# Design review: a nanobody against a Deinococcus DUF402 protein

An arginine on a target loop sits where all three CDRs of the starting nanobody meet. It belongs to a DUF402 domain-containing protein from Deinococcus, and the site around it includes aromatic side chains, an acidic patch and a basic patch. Every structure and outcome here is a computer prediction, not a measurement.

Target sequence: MHSVKVERHDTLRRQHHTNTGIREVDFYREHDHGLYVARPFYGHPRIAYWQAHLLPALGVQLCRYTLHGGRRDFDYYLDIARIRQEDGLWEMRDLYLDVVLWEGVRAEILDTDELLEARRAQFVSEEEALYAVERAHVILNQLAQHAYRPQEWLRAQGIVLEWREPVLA

Starting nanobody: QVQLQESGGGLVQAGGSLRLSCAASERISRTAATGWYRQAPGKEREFVATIDSSDDTDYADSVKGRFTISRDNAKNTVYLQMNSLKPEDTAVYYCAAGRIVKNPDDVYWGQGTQVTVSS

Folding the sequences together gives this model.
Amino acid sequence: MHSVKVERHDTLRRQHHTNTGIREVDFYREHDHGLYVARPFYGHPRIAYWQAHLLPALGVQLCRYTLHGGRRDFDYYLDIARIRQEDGLWEMRDLYLDVVLWEGVRAEILDTDELLEARRAQFVSEEEALYAVERAHVILNQLAQHAYRPQEWLRAQGIVLEWREPVLA
Amino acid sequence: QVQLQESGGGLVQAGGSLRLSCAASERISRTAATGWYRQAPGKEREFVATIDSSDDTDYADSVKGRFTISRDNAKNTVYLQMNSLKPEDTAVYYCAAGRIVKNPDDVYWGQGTQVTVSS
């Protein structure tokens, strides 16, 4: 059980401030629907590269990972989050719930027990807990309505996202 | 918090073998991967090998065919079998563990074990 993870992006300095340190970022791009970020995961035993779109209106950070090899277990990872920005500084409050997406196949909500424990410990407000539950379930239902295809789900909301091909060693 | 401890390093002649161990202080999440990195003097830390909870493995090109990573879940331990060692394999070897789906920036590192391959 842990307090709310809060991460920050300084798009001017190209820095991602995580709980475990400041990471240099290869690319930031602010767009009409949020923020695109791409960077390596230096030292991670499985993840080589990370790309994400922070989408405040949807309450989600939509992630794609590039692995060091092996079979990909999932295609997308969605962090349910409260996201805000001011003048190129972005803040992401990770509200415990996540959605794992196997494109074209299925999606699953994860970590409901962690959210409930965090609420009981008052690490999150009632408003944030209700927001997280509402966002996760709406997203899950919408993904199902679009056959678990995230581009179709987003296009139905007028959103088209761009992803880069990461440079791998 | 999970603590990782490497062991099994030492001095070995070229062509020899060593087996490194990475012991975790408690069972790591079933969504976690464990791997090995190495760092030679004056160089950046580089990826060596990884194994995940499904026993899927991968290796750096420089060690494929010579190194094998494996896991013993009963002991919370990951092994790196290093065969046909070369002087270029000389480095401090670090064990790392991290989740794939949850808090992936929370990577745990061991303190490292020295491997020296003499010609």

Residues are numbered sequentially along each chain, not by an antibody scheme. Edits are always in the binder, and each variant is built on and compared with the best design so far, called the working design.

## 1. Arg99 to Thr, Val101 to Phe

Relative to the starting design, the variant with Arg99 to Thr and Val101 to Phe is predicted to bind about the same. In CDR3, position 99 hydrogen-bonds to target His44 through its backbone, which threonine does too. Phe101 rests against target Phe74 and Tyr77 as valine does, but loses the backbone hydrogen bond to Tyr77. Neither edit is kept.

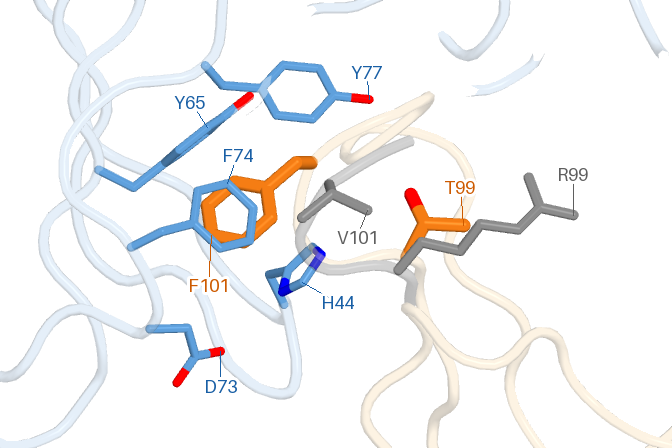
Arg99 to Thr and Val101 to Phe, with old side chains gray, new ones orange and target residues, including His44, Phe74 and Tyr77, blue. In every panel, a dashed line is a polar contact in that particular model; only those that persist from model to model count as bonds in the text.

## 2. Ile100 to Val, Val101 to Gly

Ile100 to Val with Val101 to Gly greatly improves predicted binding. Ile100 touches target Arg46 and Phe74, whereas the smaller Val100 also reaches Ile47, Tyr65 and Leu67. Gly101 gives up valine's packing and only grazes target Tyr65, Tyr77 and Asp79. Less bulk and a more flexible backbone may let CDR3 settle into this hydrophobic patch, though the credit cannot be divided. Both edits enter the working design.

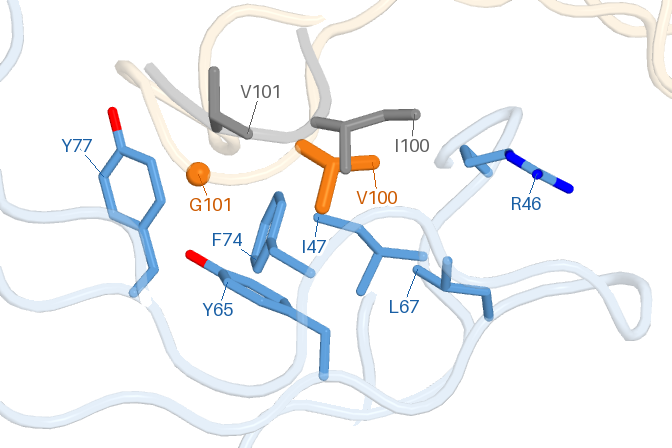
Ile100 to Val and Val101 to Gly, with target Arg46, Ile47, Tyr65, Leu67, Phe74 and Tyr77.

## 3. Ala33 to Ser, Asp106 to Ile

The model estimates that Ala33 to Ser with Asp106 to Ile leaves binding essentially unchanged. In CDR1, serine lies against target Arg46 just as alanine does. In CDR3, Ile106 loses aspartate's hydrogen bond to target Asn19 and merely brushes Asn19 and Thr20, suggesting that this bond matters little. The working design stands.

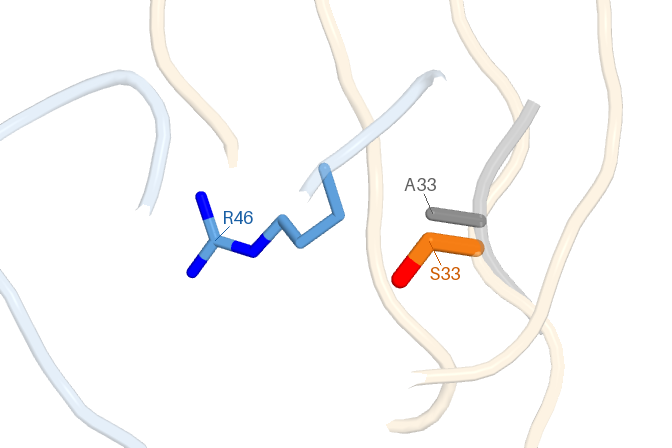
Ala33 to Ser beside target Arg46.

## 4. Gly98 to Lys, Pro104 to Ser

Gly98 to Lys with Pro104 to Ser appears to impair predicted binding severely. Beforehand, Gly98 skims target His44 and Pro45, while Pro104 sits against target Phe41 and Tyr65. The variant cannot be placed reliably, so its contacts are unknown. Lysine may crowd the target loop, or CDR3 may need proline's rigidity and nonpolar surface. Both edits are dropped.

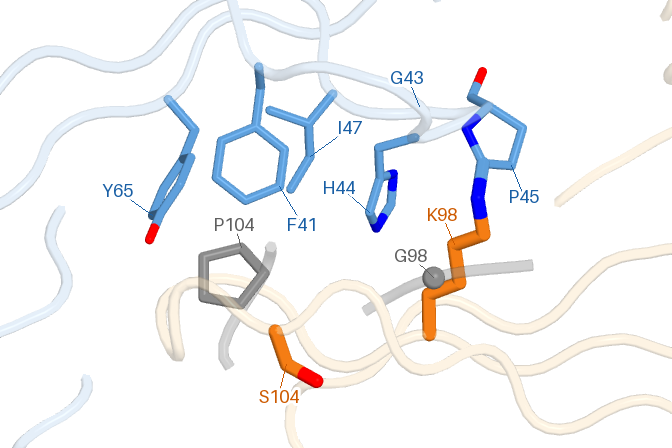
Gly98 to Lys and Pro104 to Ser, with target Phe41, His44, Pro45 and Tyr65.

## 5. Gly101 to Gln, Asp105 to Ser

The variant with Gly101 to Gln and Asp105 to Ser is predicted to perform far worse than the working design. Asp105 forms salt bridges with target Arg23 and Arg39 and lies against Thr18 and Phe41. Serine cannot supply that charge, and glutamine adds bulk next to binder Val100. Either could be responsible, but there is no dependable structure to inspect. Neither is kept.

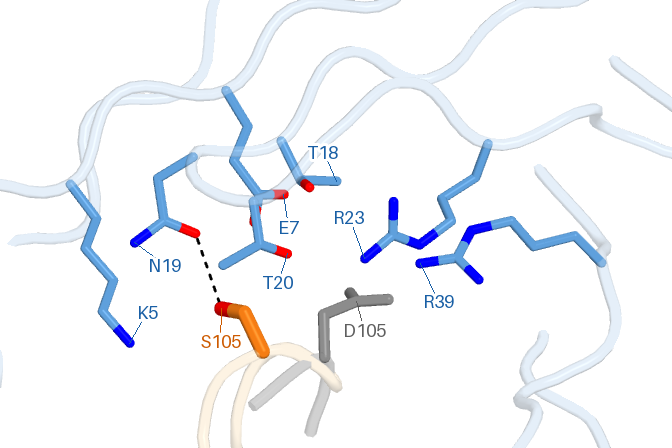
Asp105 to Ser, with target Glu7, Thr18, Thr20, Arg23 and Arg39.

## 6. Thr31 to Arg, Asp52 to Thr

Thr31 to Arg with Asp52 to Thr is expected to make the nanobody a tighter binder. In CDR1, Thr31 has no consistent partner, while the longer, positive Arg31 hydrogen-bonds to target Tyr77 and forms a salt bridge with Asp111. In CDR2, Thr52 replaces a salt bridge to target Arg46 with simple packing. The gain could come from either edit, and both are carried forward.

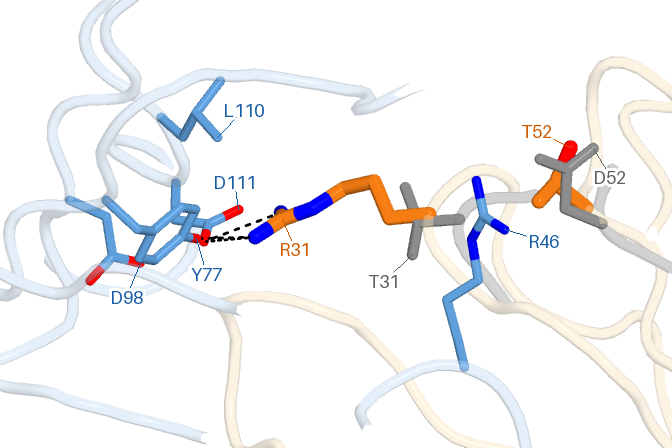
Thr31 to Arg and Asp52 to Thr, with target Arg46, Tyr77 and Asp111.

## 7. Gly101 to Leu, Lys102 to Tyr

Relative to the working design, Gly101 to Leu with Lys102 to Tyr gives much weaker predicted binding. Lys102 pairs with the target's acidic Asp98, Asp111 and Glu114 and hydrogen-bonds to the backbone of target Tyr96. No trustworthy complex emerges for the variant. Neutral tyrosine presumably suits that patch poorly, and leucine may obstruct the close approach glycine allows. The edits are discarded.

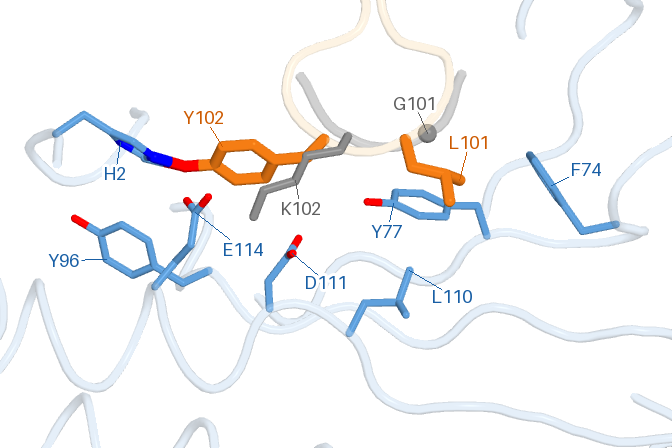
Gly101 to Leu and Lys102 to Tyr, with target Tyr77, Tyr96, Asp111 and Glu114.

## 8. Ala33 to Ile, Val107 to Trp

Ala33 to Ile with Val107 to Trp sharply impairs modelled binding. Ala33 touches target Arg46, and Val107 in CDR3 touches target His44, so both edits add bulk facing the same loop. Crowding is plausible, although the variant's position is too uncertain to show it. Neither edit is kept.

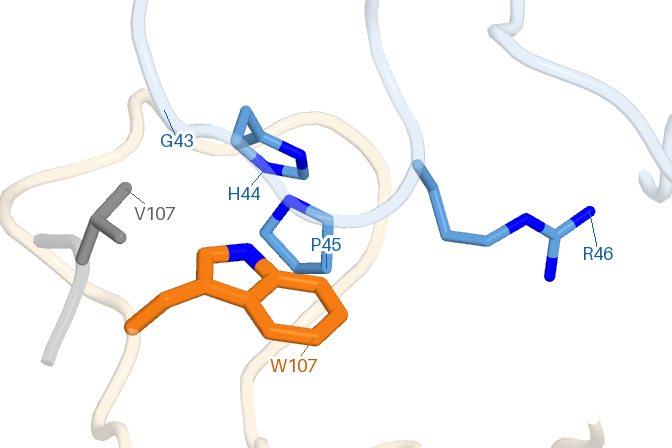
Val107 to Trp, with target Gly43, His44, Pro45 and Arg46.

## 9. Ala33 to Asp, Asp106 to Thr

By the model's estimate, Ala33 to Asp with Asp106 to Thr makes no real difference to binding. Asp33 adds a salt bridge to target Arg46, and Thr106 preserves the hydrogen bond to target Asn19. Meanwhile, binder Asp58 loses its contact with target His68 and its hydrogen bond to Gly69, which may offset the new charge pair. The working design is unchanged.

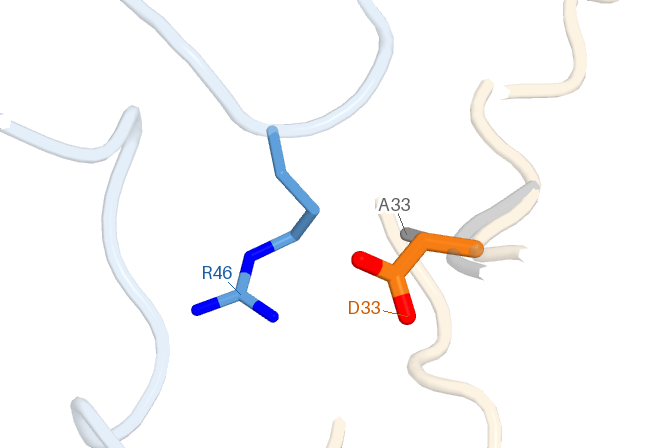
Ala33 to Asp beside target Arg46.

## 10. Arg31 to Tyr, Arg99 to Met

Arg31 to Tyr with Arg99 to Met appears to have no appreciable effect on predicted binding. Met99 retains the backbone hydrogen bond to target His44, again suggesting that this side chain is free to vary. Tyr31 loses arginine's links to target Tyr77 and Asp111 and finds no lasting replacement, which cautions against crediting Arg31 alone for variant 6. The edits are not adopted.

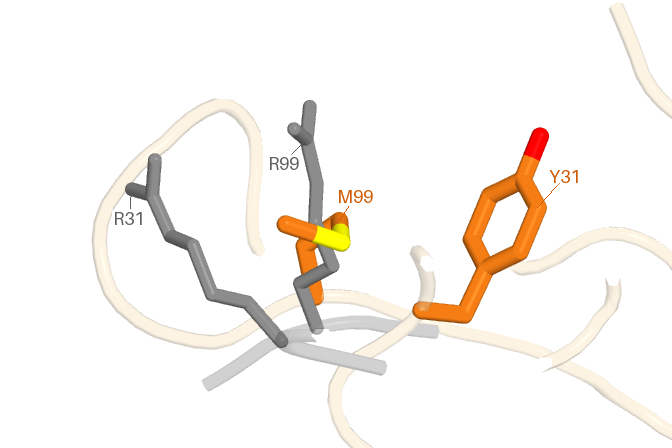
Arg31 to Tyr and Arg99 to Met, with the old binder overlaid on the new pose and no target residue near enough to draw.

## 11. Pro104 to Met, Asp105 to Glu

The variant with Pro104 to Met and Asp105 to Glu is computed to perform worse than the working design. Met104 keeps proline's contact with target Phe41 and adds Ile47, Trp50 and Tyr65, while Glu105 retains the salt bridges to target Arg23 and Arg39. These contacts do not explain the decline. Binder Arg31 loses its bonds to target Tyr77 and Asp111, so the longer side chains may shift how the nanobody sits. Both edits are dropped.

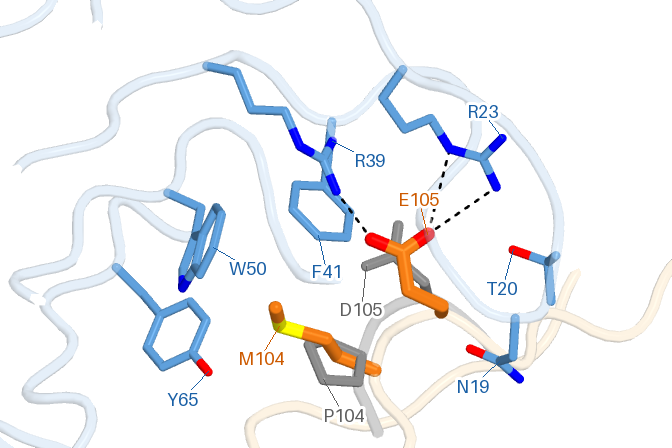
Pro104 to Met and Asp105 to Glu, with target Arg23, Arg39, Phe41, Trp50 and Tyr65.

## 12. Gly101 to Ser, Asp106 to Arg

Gly101 to Ser with Asp106 to Arg is expected to make a much looser binder. Ser101 presses on target Tyr77, which glycine only grazes, and Arg106 trades the hydrogen bond to target Asn19 for contact with Thr20. Binder Val100 loses target Leu67, and binder Arg31 its bond to Tyr77. Even serine may lift CDR3 from the hydrophobic patch, or arginine may be unwelcome near the basic one. Neither is kept.

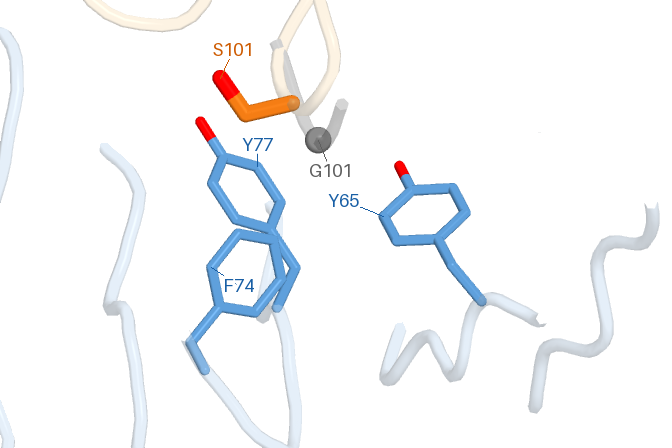
Gly101 to Ser, with target Tyr65, Phe74 and Tyr77.

## 13. Val100 to Trp, Asp105 to Ser

Compared with the working design, the variant with Val100 to Trp and Asp105 to Ser is predicted to bind far worse. It has no reliable placement on the target. Tryptophan is probably too large for valine's niche among target Ile47, Tyr65, Leu67 and Phe74, and serine again removes the charge facing target Arg23 and Arg39. The edits are discarded.

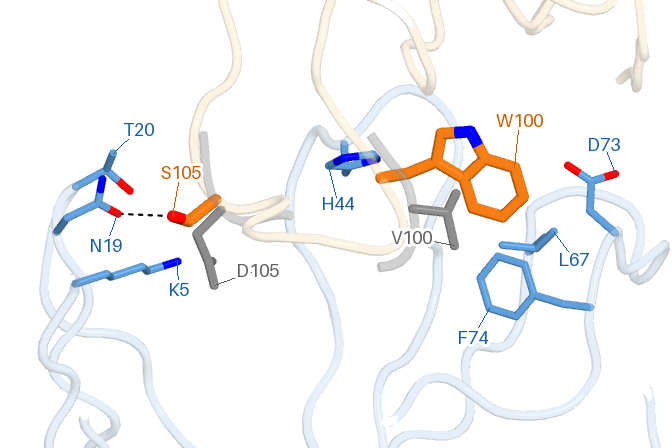
Val100 to Trp and Asp105 to Ser, with target Thr20, His44, Leu67 and Phe74.

## 14. Gly101 to Leu, Asn103 to Phe

Gly101 to Leu with Asn103 to Phe greatly impairs predicted binding. Leu101 makes fuller contact than glycine, meeting target Phe74, Tyr77 and the target's own Val100. Phe103 exchanges a hydrogen bond to target Lys5 for packing against His2 and Lys5. However, binder Val100 loses target Tyr65, and binder Arg31 loses target Tyr77 and Asp111. The new packing may come at the expense of the existing fit. Neither edit is kept.

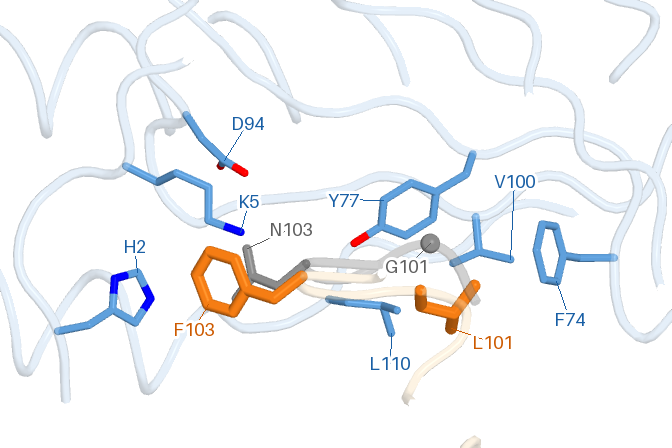
Gly101 to Leu and Asn103 to Phe, with target His2, Lys5, Phe74, Tyr77 and Val100.

## 15. Ala33 to Ser, Asp106 to Thr

The model estimates that Ala33 to Ser with Asp106 to Thr leaves binding about where it is. Ser33 still meets target Arg46, and Thr106 still hydrogen-bonds to target Asn19. Small polar side chains seem adequate at both positions, and the working design stands.

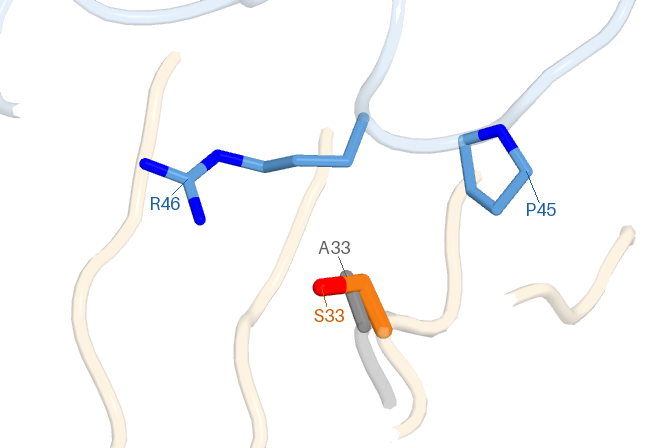
Ala33 to Ser, with target Pro45 and Arg46.

## 16. Arg31 to Trp, Ala33 to Leu

Arg31 to Trp with Ala33 to Leu appears to weaken modelled binding severely. Trp31 loses the links to target Tyr77 and Asp111. Leu33 still touches target Arg46, but binder Tyr37, in the framework, shifts from target Gly43 and His44 to Pro45. Since variant 10 tolerates losing the Arg31 contacts, bulk at position 33 is the likelier cause, though it is not isolated. Both edits are dropped.

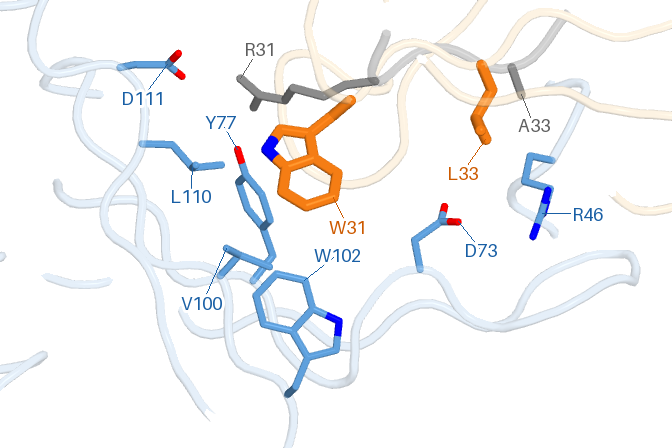
Arg31 to Trp and Ala33 to Leu, with target Arg46, Tyr77 and Asp111.

## 17. Thr50 to Tyr, Asp105 to Gln

The variant with Thr50 to Tyr and Asp105 to Gln is predicted to perform worse than the working design. In CDR2, Tyr50 gives up threonine's hydrogen bond to the target Pro45 backbone, instead lying against Pro45 and Arg46 and bonding to Arg46 and the Gly69 backbone. Gln105 stays against target Thr18 and Phe41 but lacks the salt bridges to Arg23 and Arg39, a loss that may outweigh tyrosine's new contacts. Neither edit is kept.

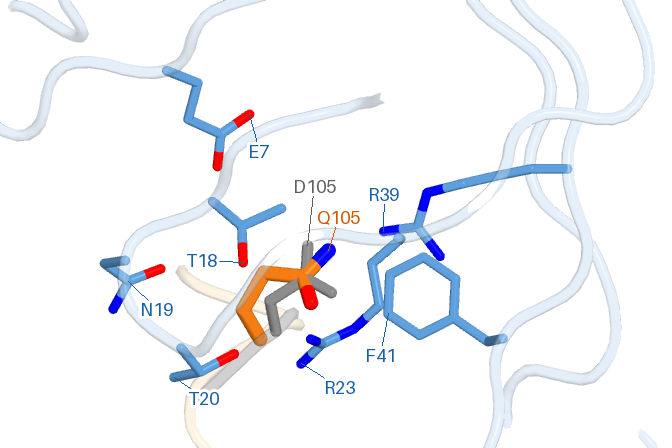
Asp105 to Gln, with target Thr18, Thr20, Arg23, Arg39 and Phe41.

## The resulting design

The best design is variant 6, carrying Thr31 to Arg, Asp52 to Thr, Ile100 to Val and Val101 to Gly. It is predicted to bind far better than the start, with moderate confidence in the modelled interface.

Final nanobody: QVQLQESGGGLVQAGGSLRLSCAASERISRRAATGWYRQAPGKEREFVATITSSDDTDYADSVKGRFTISRDNAKNTVYLQMNSLKPEDTAVYYCAAGRVGKNPDDVYWGQGTQVTVSS

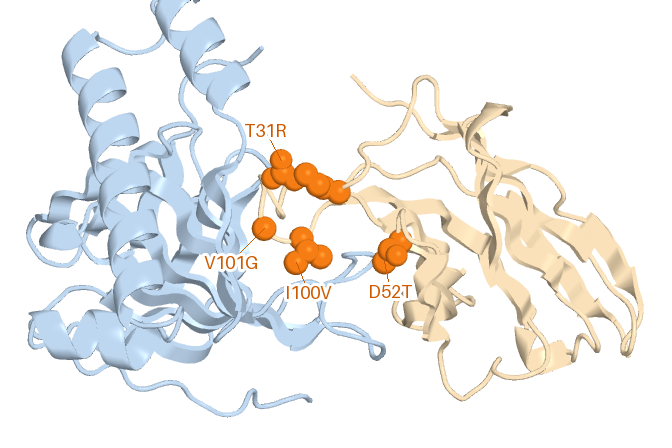
The whole final complex, with the target pale blue, the binder pale orange and side chains that differ from the start as orange spheres.

## What this target wants

Because all edits come in pairs, preferences at single positions are inferences. Above all, the predictions favor a compact Val100 in the target's hydrophobic patch, followed by Gly101. Once that pair is in place, every variant replacing the glycine fares far worse.

They also favor matched charges along CDR3, with Lys102 facing target Asp98, Asp111 and Glu114, and the short, acidic Asp105 facing target Arg23 and Arg39. Between them, Pro104 is preferred against target Phe41. Around the target's Arg46 loop, they favor alanine, serine or aspartate at binder position 33, threonine at 50 and 52, and an undisturbed Tyr37. Binder Arg31 reaches the acidic patch but seems replaceable, position 99 tolerates varied side chains, and position 106 accepts threonine or isoleucine.

The predictions argue against bulk at binder positions 33, 98, 100, 101 and 107, against neutralizing 102 or 105, and possibly against a positive charge at 106. Larger side chains often add contacts here without improving predicted binding.